# Editing a minibinder against the protease Prp

The target is the ribosomal processing cysteine protease Prp from Bacillales, or possibly one domain of it: MINVRITRVSAQGAIVGFAVKGHAEYARKGWDIVCAGVSTVTFGTVNSIEELTGVVLDTSIDDGFLSGTLVPVEDPEVSAKIQLLLESMVVMLGNIAESYGKYIKIQQVII

The starting design is a minibinder of 69 residues: SERVRGFELDIVVEEDDDGRRRLVVTLRRGGRIVWEFAPDVTDMSDADIAALAAAIARLIQRFARRFPS

The two are predicted to dock like this:
Amino acid sequence: MINVRITRVSAQGAIVGFAVKGHAEYARKGWDIVCAGVSTVTFGTVNSIEELTGVVLDTSIDDGFLSGTLVPVEDPEVSAKIQLLLESMVVMLGNIAESYGKYIKIQQVII
Amino acid sequence: SERVRGFELDIVVEEDDDGRRRLVVTLRRGGRIVWEFAPDVTDMSDADIAALAAAIARLIQRFARRFPS
Repeated sequence: MINVRITRVSAQGAIVGFAVKGHAEYARKGWDIVCAGVSTVTFGTVNSIEELTGVVLDTSIDDGFLSGTLVPVEDPEVSAKIQLLLESMVVMLGNIAESYGKYIKIQQVII
Repeated sequence: SERVRGFELDIVVEEDDDGRRRLVVTLRRGGRIVWEFAPDVTDMSDADIAALAAAIARLIQRFARRFPS
């Protein structure tokens, strides 16, 4: 099971962080296409935010756990671009979960 | 194997006894696996597999460059 957590300031508010957890042993048991898709979306989003906005998320990766936290951004135009890219990631992960709900779960967490 | 900022990325094709082929992507840090996935590539040409491996390597290496050494 791949567990995705999206952390927001309110139910439909700004995204301030995300985390993705999946065990490496499951990737070798034929459930790996979902892991490949999730990996592409999450790594791609982190890379895109840095490339397109210059902002580097506070990220951690270890033991099949990837997390990213958004450091506060003062420029409203830059903040809006980052939020759009993070919302795009949530949409893409949701599309995967619609087809592969036995392999991926997405939770929203409010701070 | 390729190394970036203390990460080691290994991408290999593995074939099982049933003829299924997997592109095994393993990311290590300090000798420990920190991320791994292995999409099925049985029905892909060798040229397409190589292109996919290169695309995955670029994606992960760019991500890894953001970490301190």

On the target, the site includes a helical stretch bearing Ala36, Ser39, Phe43, Asn47 and Glu50, and a neighboring strand that runs from Thr59 through Ile61 to Asp62. The binder meets it mainly with its fourth strand and its helix.

Nothing here has been tested at the bench: structures and binding effects alike are computed. Each mutant is compared with the baseline, the best design up to that point. Edited residues always belong to the binder.

## Pro39 to Leu, Arg62 to Asn

Q: What happens when a loop proline becomes leucine and a helix arginine becomes asparagine?

A: Predicted binding is about the same, so the baseline stays. Leu39 rests on the target's Ala36, as proline does. Asn62 gives up the salt bridge to the target's Glu51 and only grazes its Asn47, which gains a hydrogen bond from binder Arg66. The lost bridge seems dispensable, or compensated.

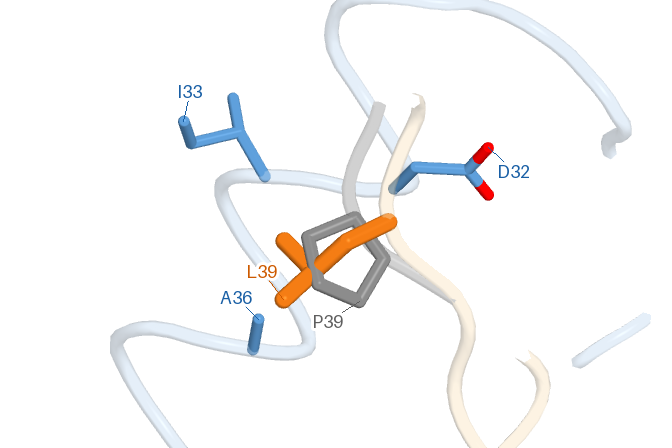
Pro39 to Leu near target Asp32, Ile33 and Ala36, with the old side chain gray, the new one orange and the target's residues blue. Dashes in these pictures mark polar contacts in a single prediction; some don't hold up in repeat predictions, and the text doesn't count them.

## Phe37 to Met, Arg66 to Met

Q: How does methionine fare in both the fourth strand and the helix?

A: The mutant is predicted to bind far more weakly, and no reliable pose emerges. In the baseline, Phe37 lies against the target's Cys35, Ala36 and Ser39, while Arg66 pairs with its Glu50 and hydrogen-bonds to its Thr59. Methionine supplies neither ring nor charge, and either loss could matter.

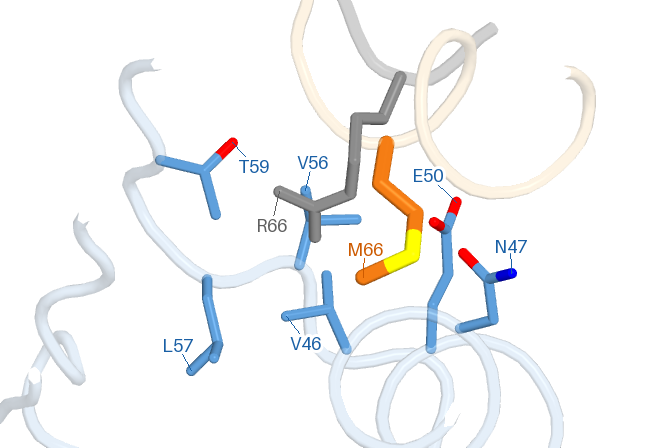
Arg66 to Met, laid onto the earlier design's pose, near target Val46, Glu50 and Thr59.

## Arg32 to Val, Phe63 to Arg

Q: What if the fourth strand loses an arginine and the helix gains one?

A: Far weaker binding is predicted, with no trustworthy placement. Valine cannot keep Arg32's salt bridge to the target's Asp62. Phe63 sits among the target's Phe43, Val46, Ile61 and Leu66, a greasy patch where a charge would probably be costly.

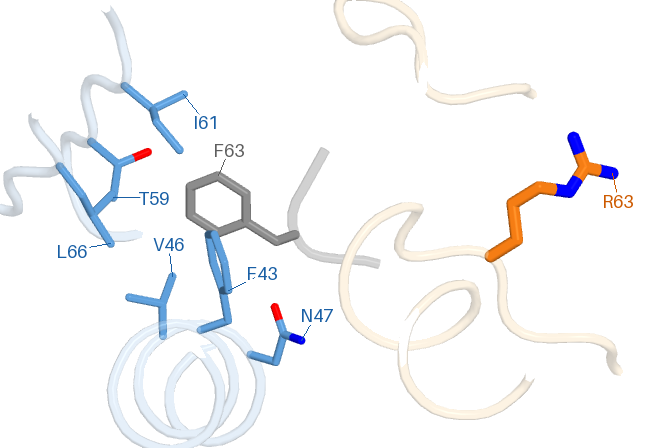
Phe63 to Arg, laid onto the earlier design's pose, near target Phe43, Val46, Ile61 and Leu66.

## Phe63 to Tyr, Arg66 to Lys

Q: And if both helix edits stay within their chemical families?

A: This mutant is predicted to bind much more weakly, and its pose is uncertain. Tyrosine may push a hydroxyl into Phe63's nonpolar surroundings, and lysine keeps Arg66's charge without its spread of hydrogen-bond donors. The effects cannot be separated.

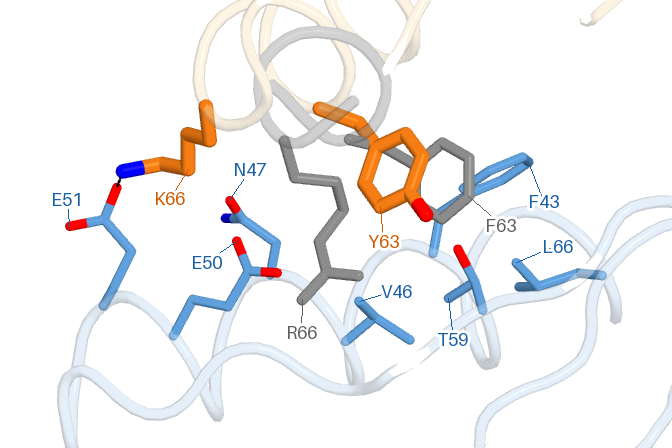
Phe63 to Tyr and Arg66 to Lys near target Phe43, Val46, Glu50 and Leu66.

## Thr26 to Asp, Phe37 to Asp

Q: What does an aspartate in each of two strands do?

A: The pair is predicted to bind far more weakly. Position 26 only brushes the target's Arg28, before and after. Asp37 trades the ring's packing for hydrogen bonds to the target's His23, Ser39 and Ala36 backbone. These probably do not repay the cost of stripping water from a carboxylate.

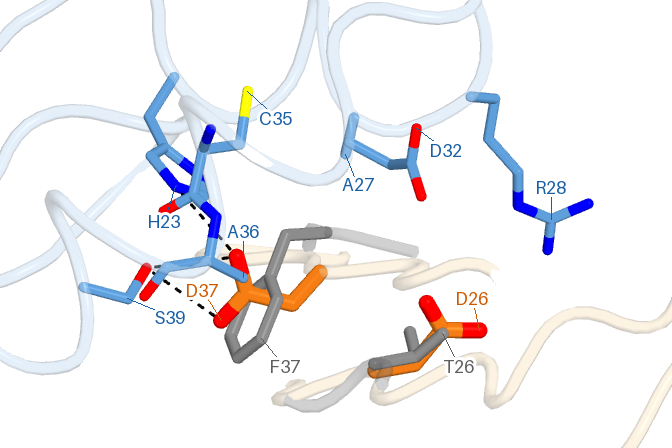
Phe37 to Asp and Thr26 to Asp near target His23, Arg28, Ala36 and Ser39.

## Val34 to His, Trp35 to Phe

Q: What follows from editing these neighbors in the fourth strand?

A: Binding is predicted to be much weaker, and the complex cannot be placed with confidence. Val34 makes a backbone hydrogen bond to the target's Gly64. Trp35 nestles among the target's Val20, Phe43, Ile61 and Leu66 and hydrogen-bonds to its Ser39. Phenylalanine is smaller and lacks that donor, while histidine may disturb the backbone pairing.

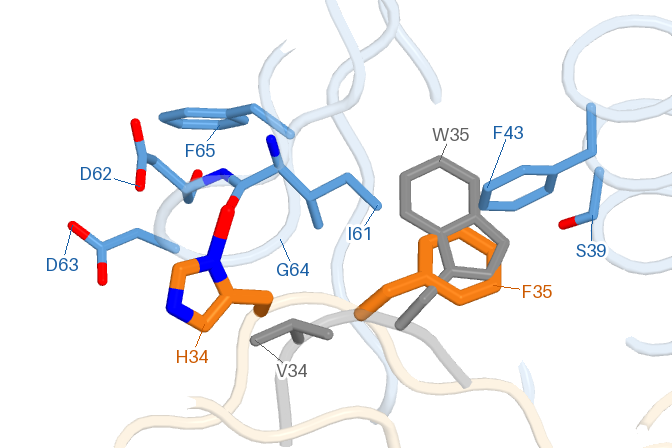
Trp35 to Phe and Val34 to His near target Ser39, Phe43, Ile61 and Gly64.

## Glu36 to Tyr, Arg62 to Pro

Q: How do a tyrosine in the strand and a proline in the helix fare?

A: They are predicted to bind far more weakly, with no dependable pose. Glu36's salt bridge to the target's Arg28 becomes impossible, as does Arg62's to its Glu51. Since asparagine is tolerated at 62 in an earlier mutant, proline's tendency to break helices is a likelier problem than that lost charge.

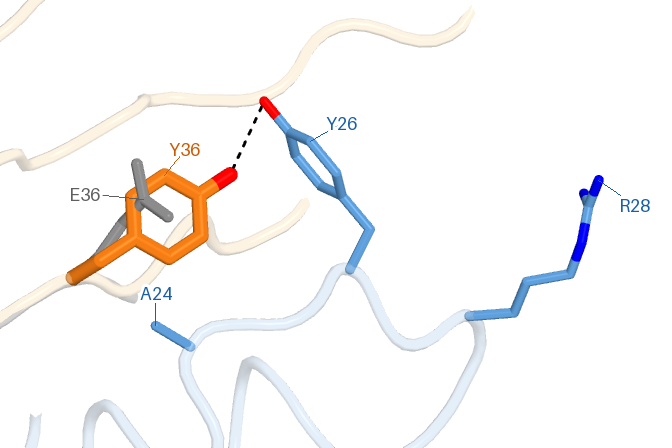
Glu36 to Tyr near target Ala24, Tyr26 and Arg28.

## Arg20 to Glu, Arg66 to Gln

Q: What if one arginine, in the third strand, turns acidic and another, in the helix, turns neutral?

A: The mutant is predicted to bind more tightly and becomes the baseline. Arg20 has no lasting target contact, whereas Glu20 pairs with the target's Lys29. Gln66 gives up arginine's salt bridge, but hydrogen-bonds to the target's Asn47 and lies against its Glu50 and Val56. Binder Arg62 takes over the bridge to Glu50. Either edit, or both, may be responsible.

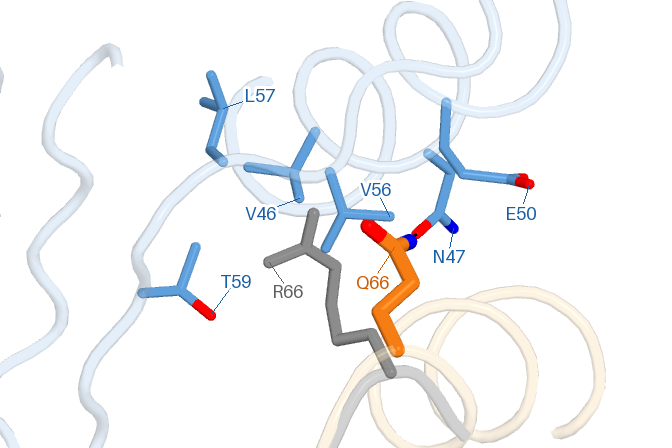
Arg66 to Gln near target Asn47, Glu50 and Val56.

## Arg32 to His, Glu36 to Leu

Q: What comes of replacing two charged residues in the fourth strand?

A: Much weaker binding is predicted, without a credible pose. In this baseline Glu36 only skims the target's His23 and Cys35, while Arg32 still pairs with its Asp62. Histidine is shorter and mostly neutral, making that lost bridge a plausible cause.

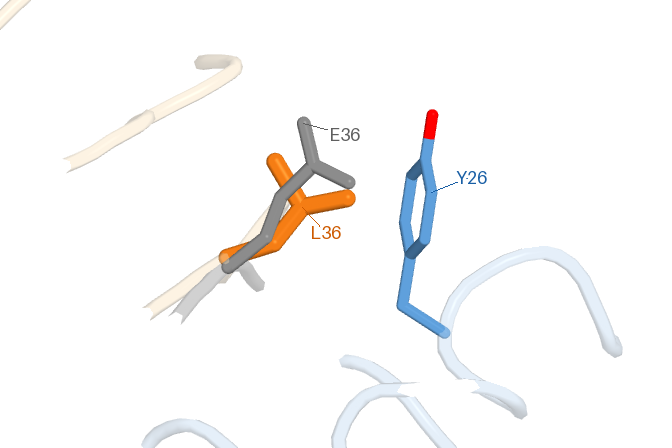
Glu36 to Leu, laid onto the earlier design's pose, near target Tyr26.

## Phe37 to Met, Pro39 to Phe

Q: What if phenylalanine leaves the strand and appears in the following loop?

A: This mutant is predicted to bind more weakly. Met37 keeps contact with the target's Ser39 but loses its Cys35 and Ala36. Phe39 simply rests on Ala36, as proline does. Binder Trp35 adds packing on Ser39, apparently too little to compensate.

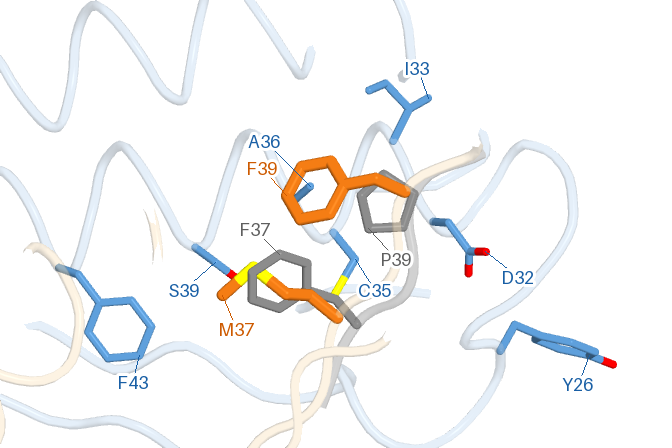
Phe37 to Met and Pro39 to Phe near target Cys35, Ala36 and Ser39.

## Ala64 to Leu, Phe67 to Gln

Q: How about a larger nonpolar residue in the helix and a polar one just beyond it?

A: Tighter binding is predicted, and both edits join the baseline. Gln67 hydrogen-bonds to the target's Thr59, where phenylalanine only packs, and an amide may suit that hydroxyl better. Neither residue at 64 touches the target steadily, so contacts explain no role for leucine. Binder Val34 loses its packing on the target's Ile61.

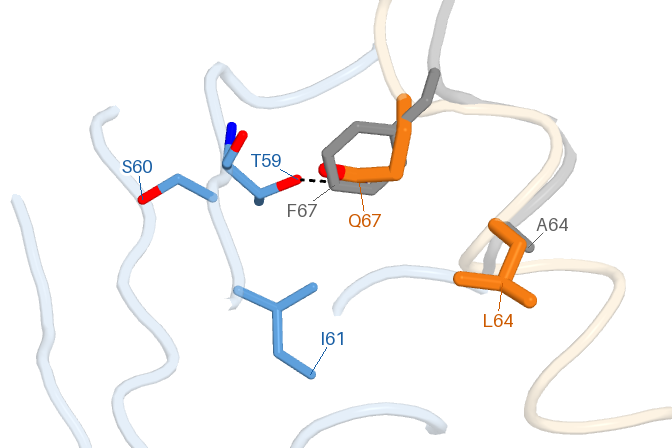
Phe67 to Gln and Ala64 to Leu, with target Thr59, Ser60 and Ile61.

## Phe37 to Met, Leu59 to Gln

Q: What does methionine at 37 do alongside a glutamine in the helix?

A: The pair is predicted to bind more weakly. Met37 keeps only the target's Ala36 from the ring's footprint. Gln59 retains leucine's packing on the target's Thr40 and Phe43 and adds a hydrogen bond to the Thr40 backbone. That bond evidently fails to offset the loss of nonpolar surface.

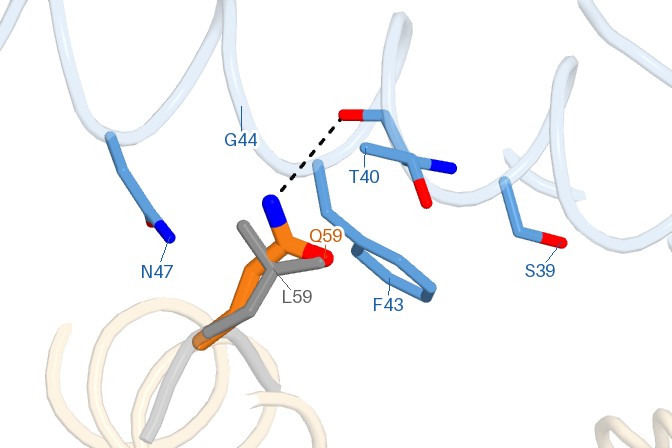
Leu59 to Gln near target Thr40, Phe43 and Asn47.

## Arg32 to Tyr, Phe37 to Gln

Q: What if the fourth strand gains a ring at one position and loses one at another?

A: Predicted binding is far weaker. Arg32 now bridges the target's Asp62 and Asp63, whereas Tyr32 finds no steady partner. Gln37 hydrogen-bonds to the target's Ser39 and Cys35 backbone. Binder Val34 gains a backbone bond to Asp63, but binder Trp35 loses its Ser39 bond and its packing on the target's Phe65 and Leu66. The edits seem to unseat the tryptophan.

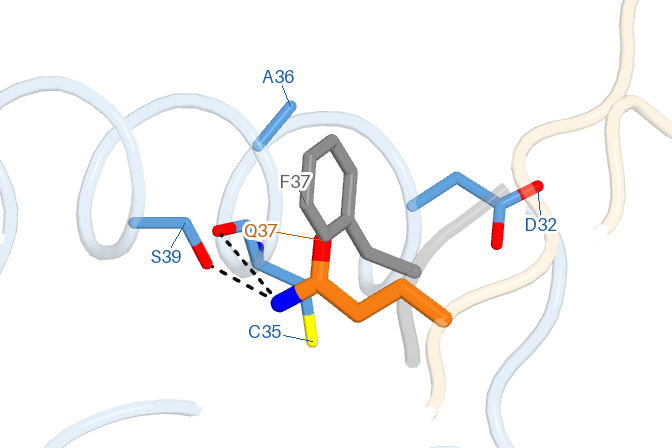
Phe37 to Gln near target Cys35, Ala36 and Ser39.

## Leu59 to Gln, Gln66 to Arg

Q: What happens when glutamine at 59 accompanies a return to arginine at 66?

A: The mutant is predicted to bind much more weakly. Gln59 again adds a bond to the target's Thr40 backbone. Arg66 keeps glutamine's contacts and pairs with the target's Glu50, but binder Arg62 loses that partner. The arginines may compete, though the contacts hardly explain so large a drop.

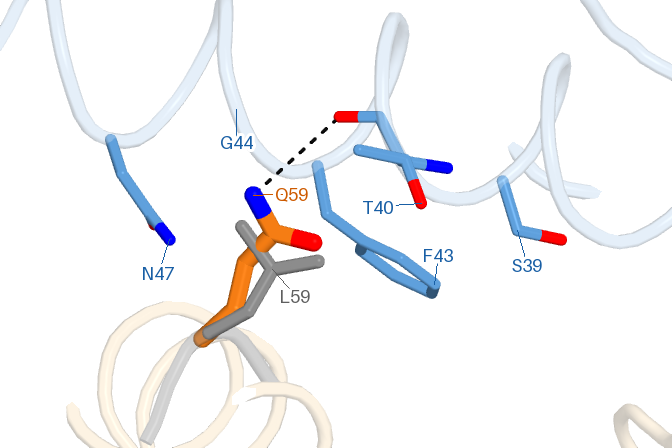
Leu59 to Gln beside target Ser39, Thr40 and Phe43.

## Arg22 to Leu, Leu59 to Arg

Q: What if an arginine in the third strand and a leucine in the helix trade identities?

A: The swap is predicted to bind far more weakly. Leu22 leans on the target's Arg28 instead of forming a salt bridge with its Asp32. Arg59 keeps the backbone hydrogen bond to the target's Asn47 but loses the packing on its Thr40 and Phe43. Each position appears to lose the chemistry that suits its partners.

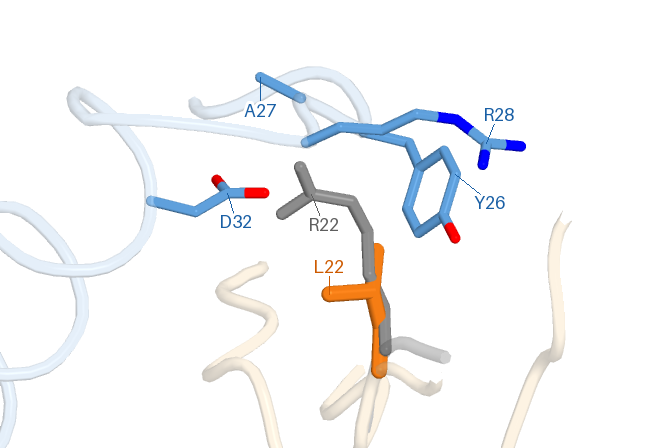
Arg22 to Leu near target Tyr26, Arg28 and Asp32.

## Gln66 to Arg, Gln67 to Phe

Q: What does restoring the starting residues at 66 and 67 do?

A: Weaker binding is predicted. Arg66 pairs with the target's Glu50 and Phe67 lies against its Thr59 and Ile61, but the glutamines' hydrogen bonds to its Asn47 and Thr59 disappear. With Glu20 and Leu64 unchanged, this suggests that at least one of the glutamines contributes in its own right.

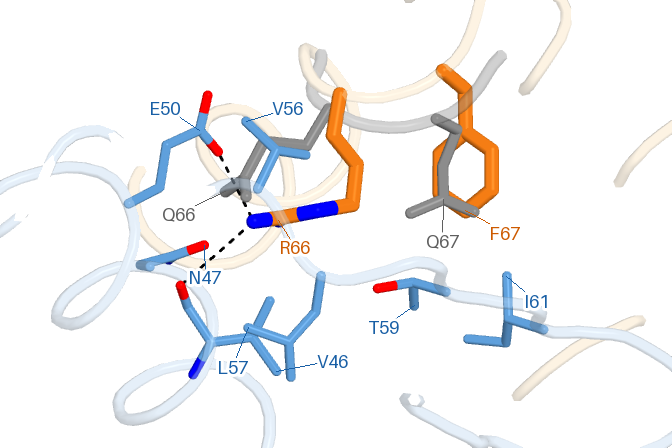
Gln66 to Arg and Gln67 to Phe near target Asn47, Glu50, Thr59 and Ile61.

## Phe63 to Gln, Gln66 to His

Q: How does the helix take an amide at 63 and an imidazole at 66?

A: It is predicted to bind far more weakly, and no firm pose is found. Glutamine is probably a poor substitute for Phe63 against the target's Phe43, Val46 and Ile61. Histidine may also miss Gln66's bond to the target's Asn47.

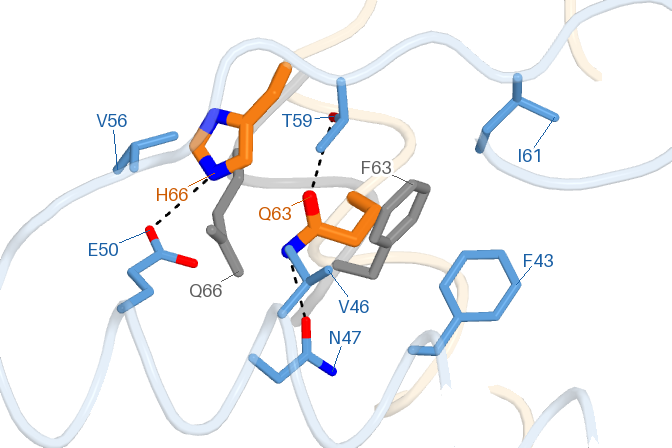
Phe63 to Gln and Gln66 to His near target Phe43, Val46, Asn47 and Ile61.

## Ala38 to Glu, Gln66 to Arg

Q: What if the loop gains an acid while the helix regains an arginine?

A: Binding is predicted to be much weaker. Ala38 touches the target's Tyr26, whereas Glu38 presses against its Asp32, where like charges should repel. Arg66 again pairs with the target's Glu50 as binder Arg62 loses that bridge, so both edits may contribute.

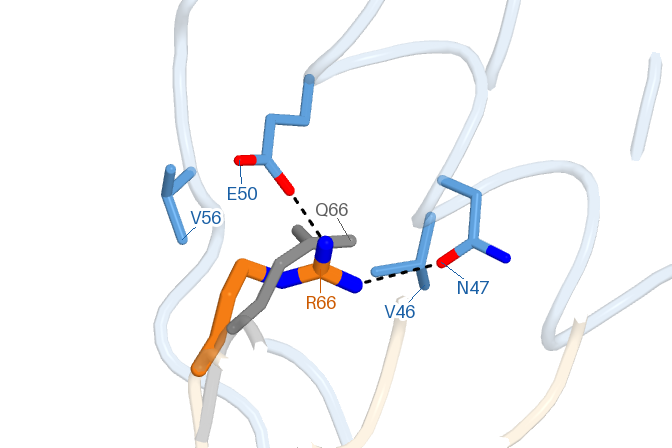
Gln66 to Arg near target Val46, Asn47, Glu50 and Val56.

## Phe63 to His, Gln66 to Glu

Q: And with a different ring at 63 and an acid at 66?

A: The mutant is predicted to bind far more weakly, with its placement unresolved. Histidine brings a smaller, polar ring to Phe63's nonpolar patch. Glu66 would put a negative charge where glutamine lies against the target's Glu50. Both are plausible liabilities.

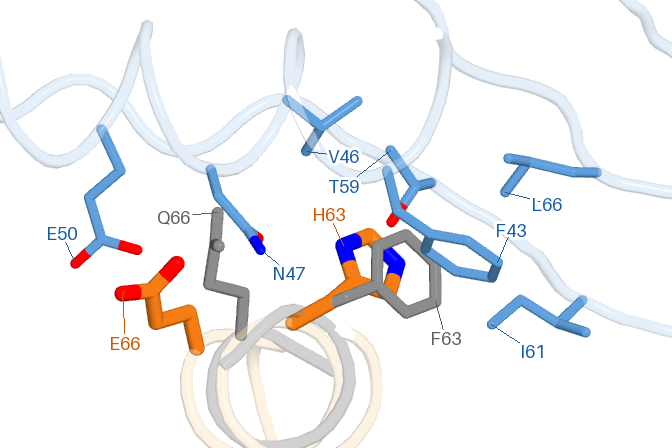
Phe63 to His and Gln66 to Glu near target Phe43, Val46, Glu50 and Leu66.

## The resulting design

The best design overall carries Arg20 to Glu, Ala64 to Leu, Arg66 to Gln and Phe67 to Gln. It is predicted to bind far more tightly than the start, with a confidently modelled interface, although Glu20's bridge to the target's Lys29 is not among its final contacts.

Its sequence is: SERVRGFELDIVVEEDDDGERRLVVTLRRGGRIVWEFAPDVTDMSDADIAALAAAIARLIQRFLRQQPS

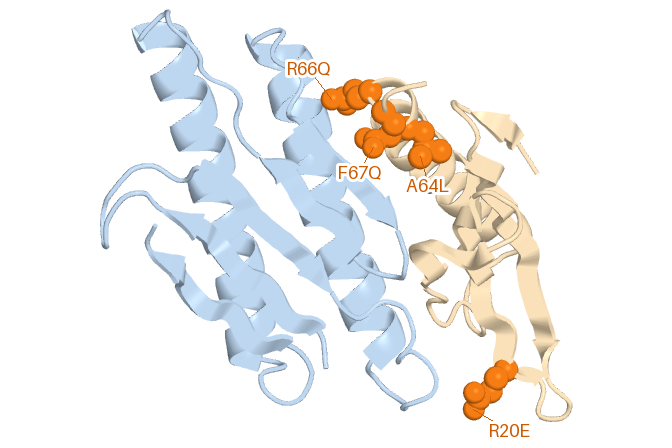
The whole final complex, with the target pale blue, the binder pale orange and the side chains that differ from the start as orange spheres.

## What this target wants from a binder

Because every mutant carries two edits, preferences at single positions are inferences. The predictions favor a nonpolar center: binder Trp35 and Phe63 against the target's Phe43, Ile61 and Leu66, binder Leu59 on its Thr40 and Phe43, and binder Phe37 over its Cys35, Ala36 and Ser39. Binder Val34 adds a backbone hydrogen bond to the target's Gly64.

Around that center, they favor binder Arg32 facing the target's Asp62 and Asp63, and binder Arg22 facing its Asp32. At the end of the helix they favor neutral amides, with Gln66 bonding to the target's Asn47 and Gln67 to its Thr59, while binder Arg62 pairs with its Glu50 and Glu51. Binder positions 39 and 62 show some latitude, accepting leucine and asparagine together in the starting design.

The predictions argue against polar or charged residues at binder positions 37, 59 and 63, even where they add hydrogen bonds, and against methionine at 37. They also discourage replacing Arg32, putting proline within the helix, and placing an acid beside the target's Asp32 or Glu50.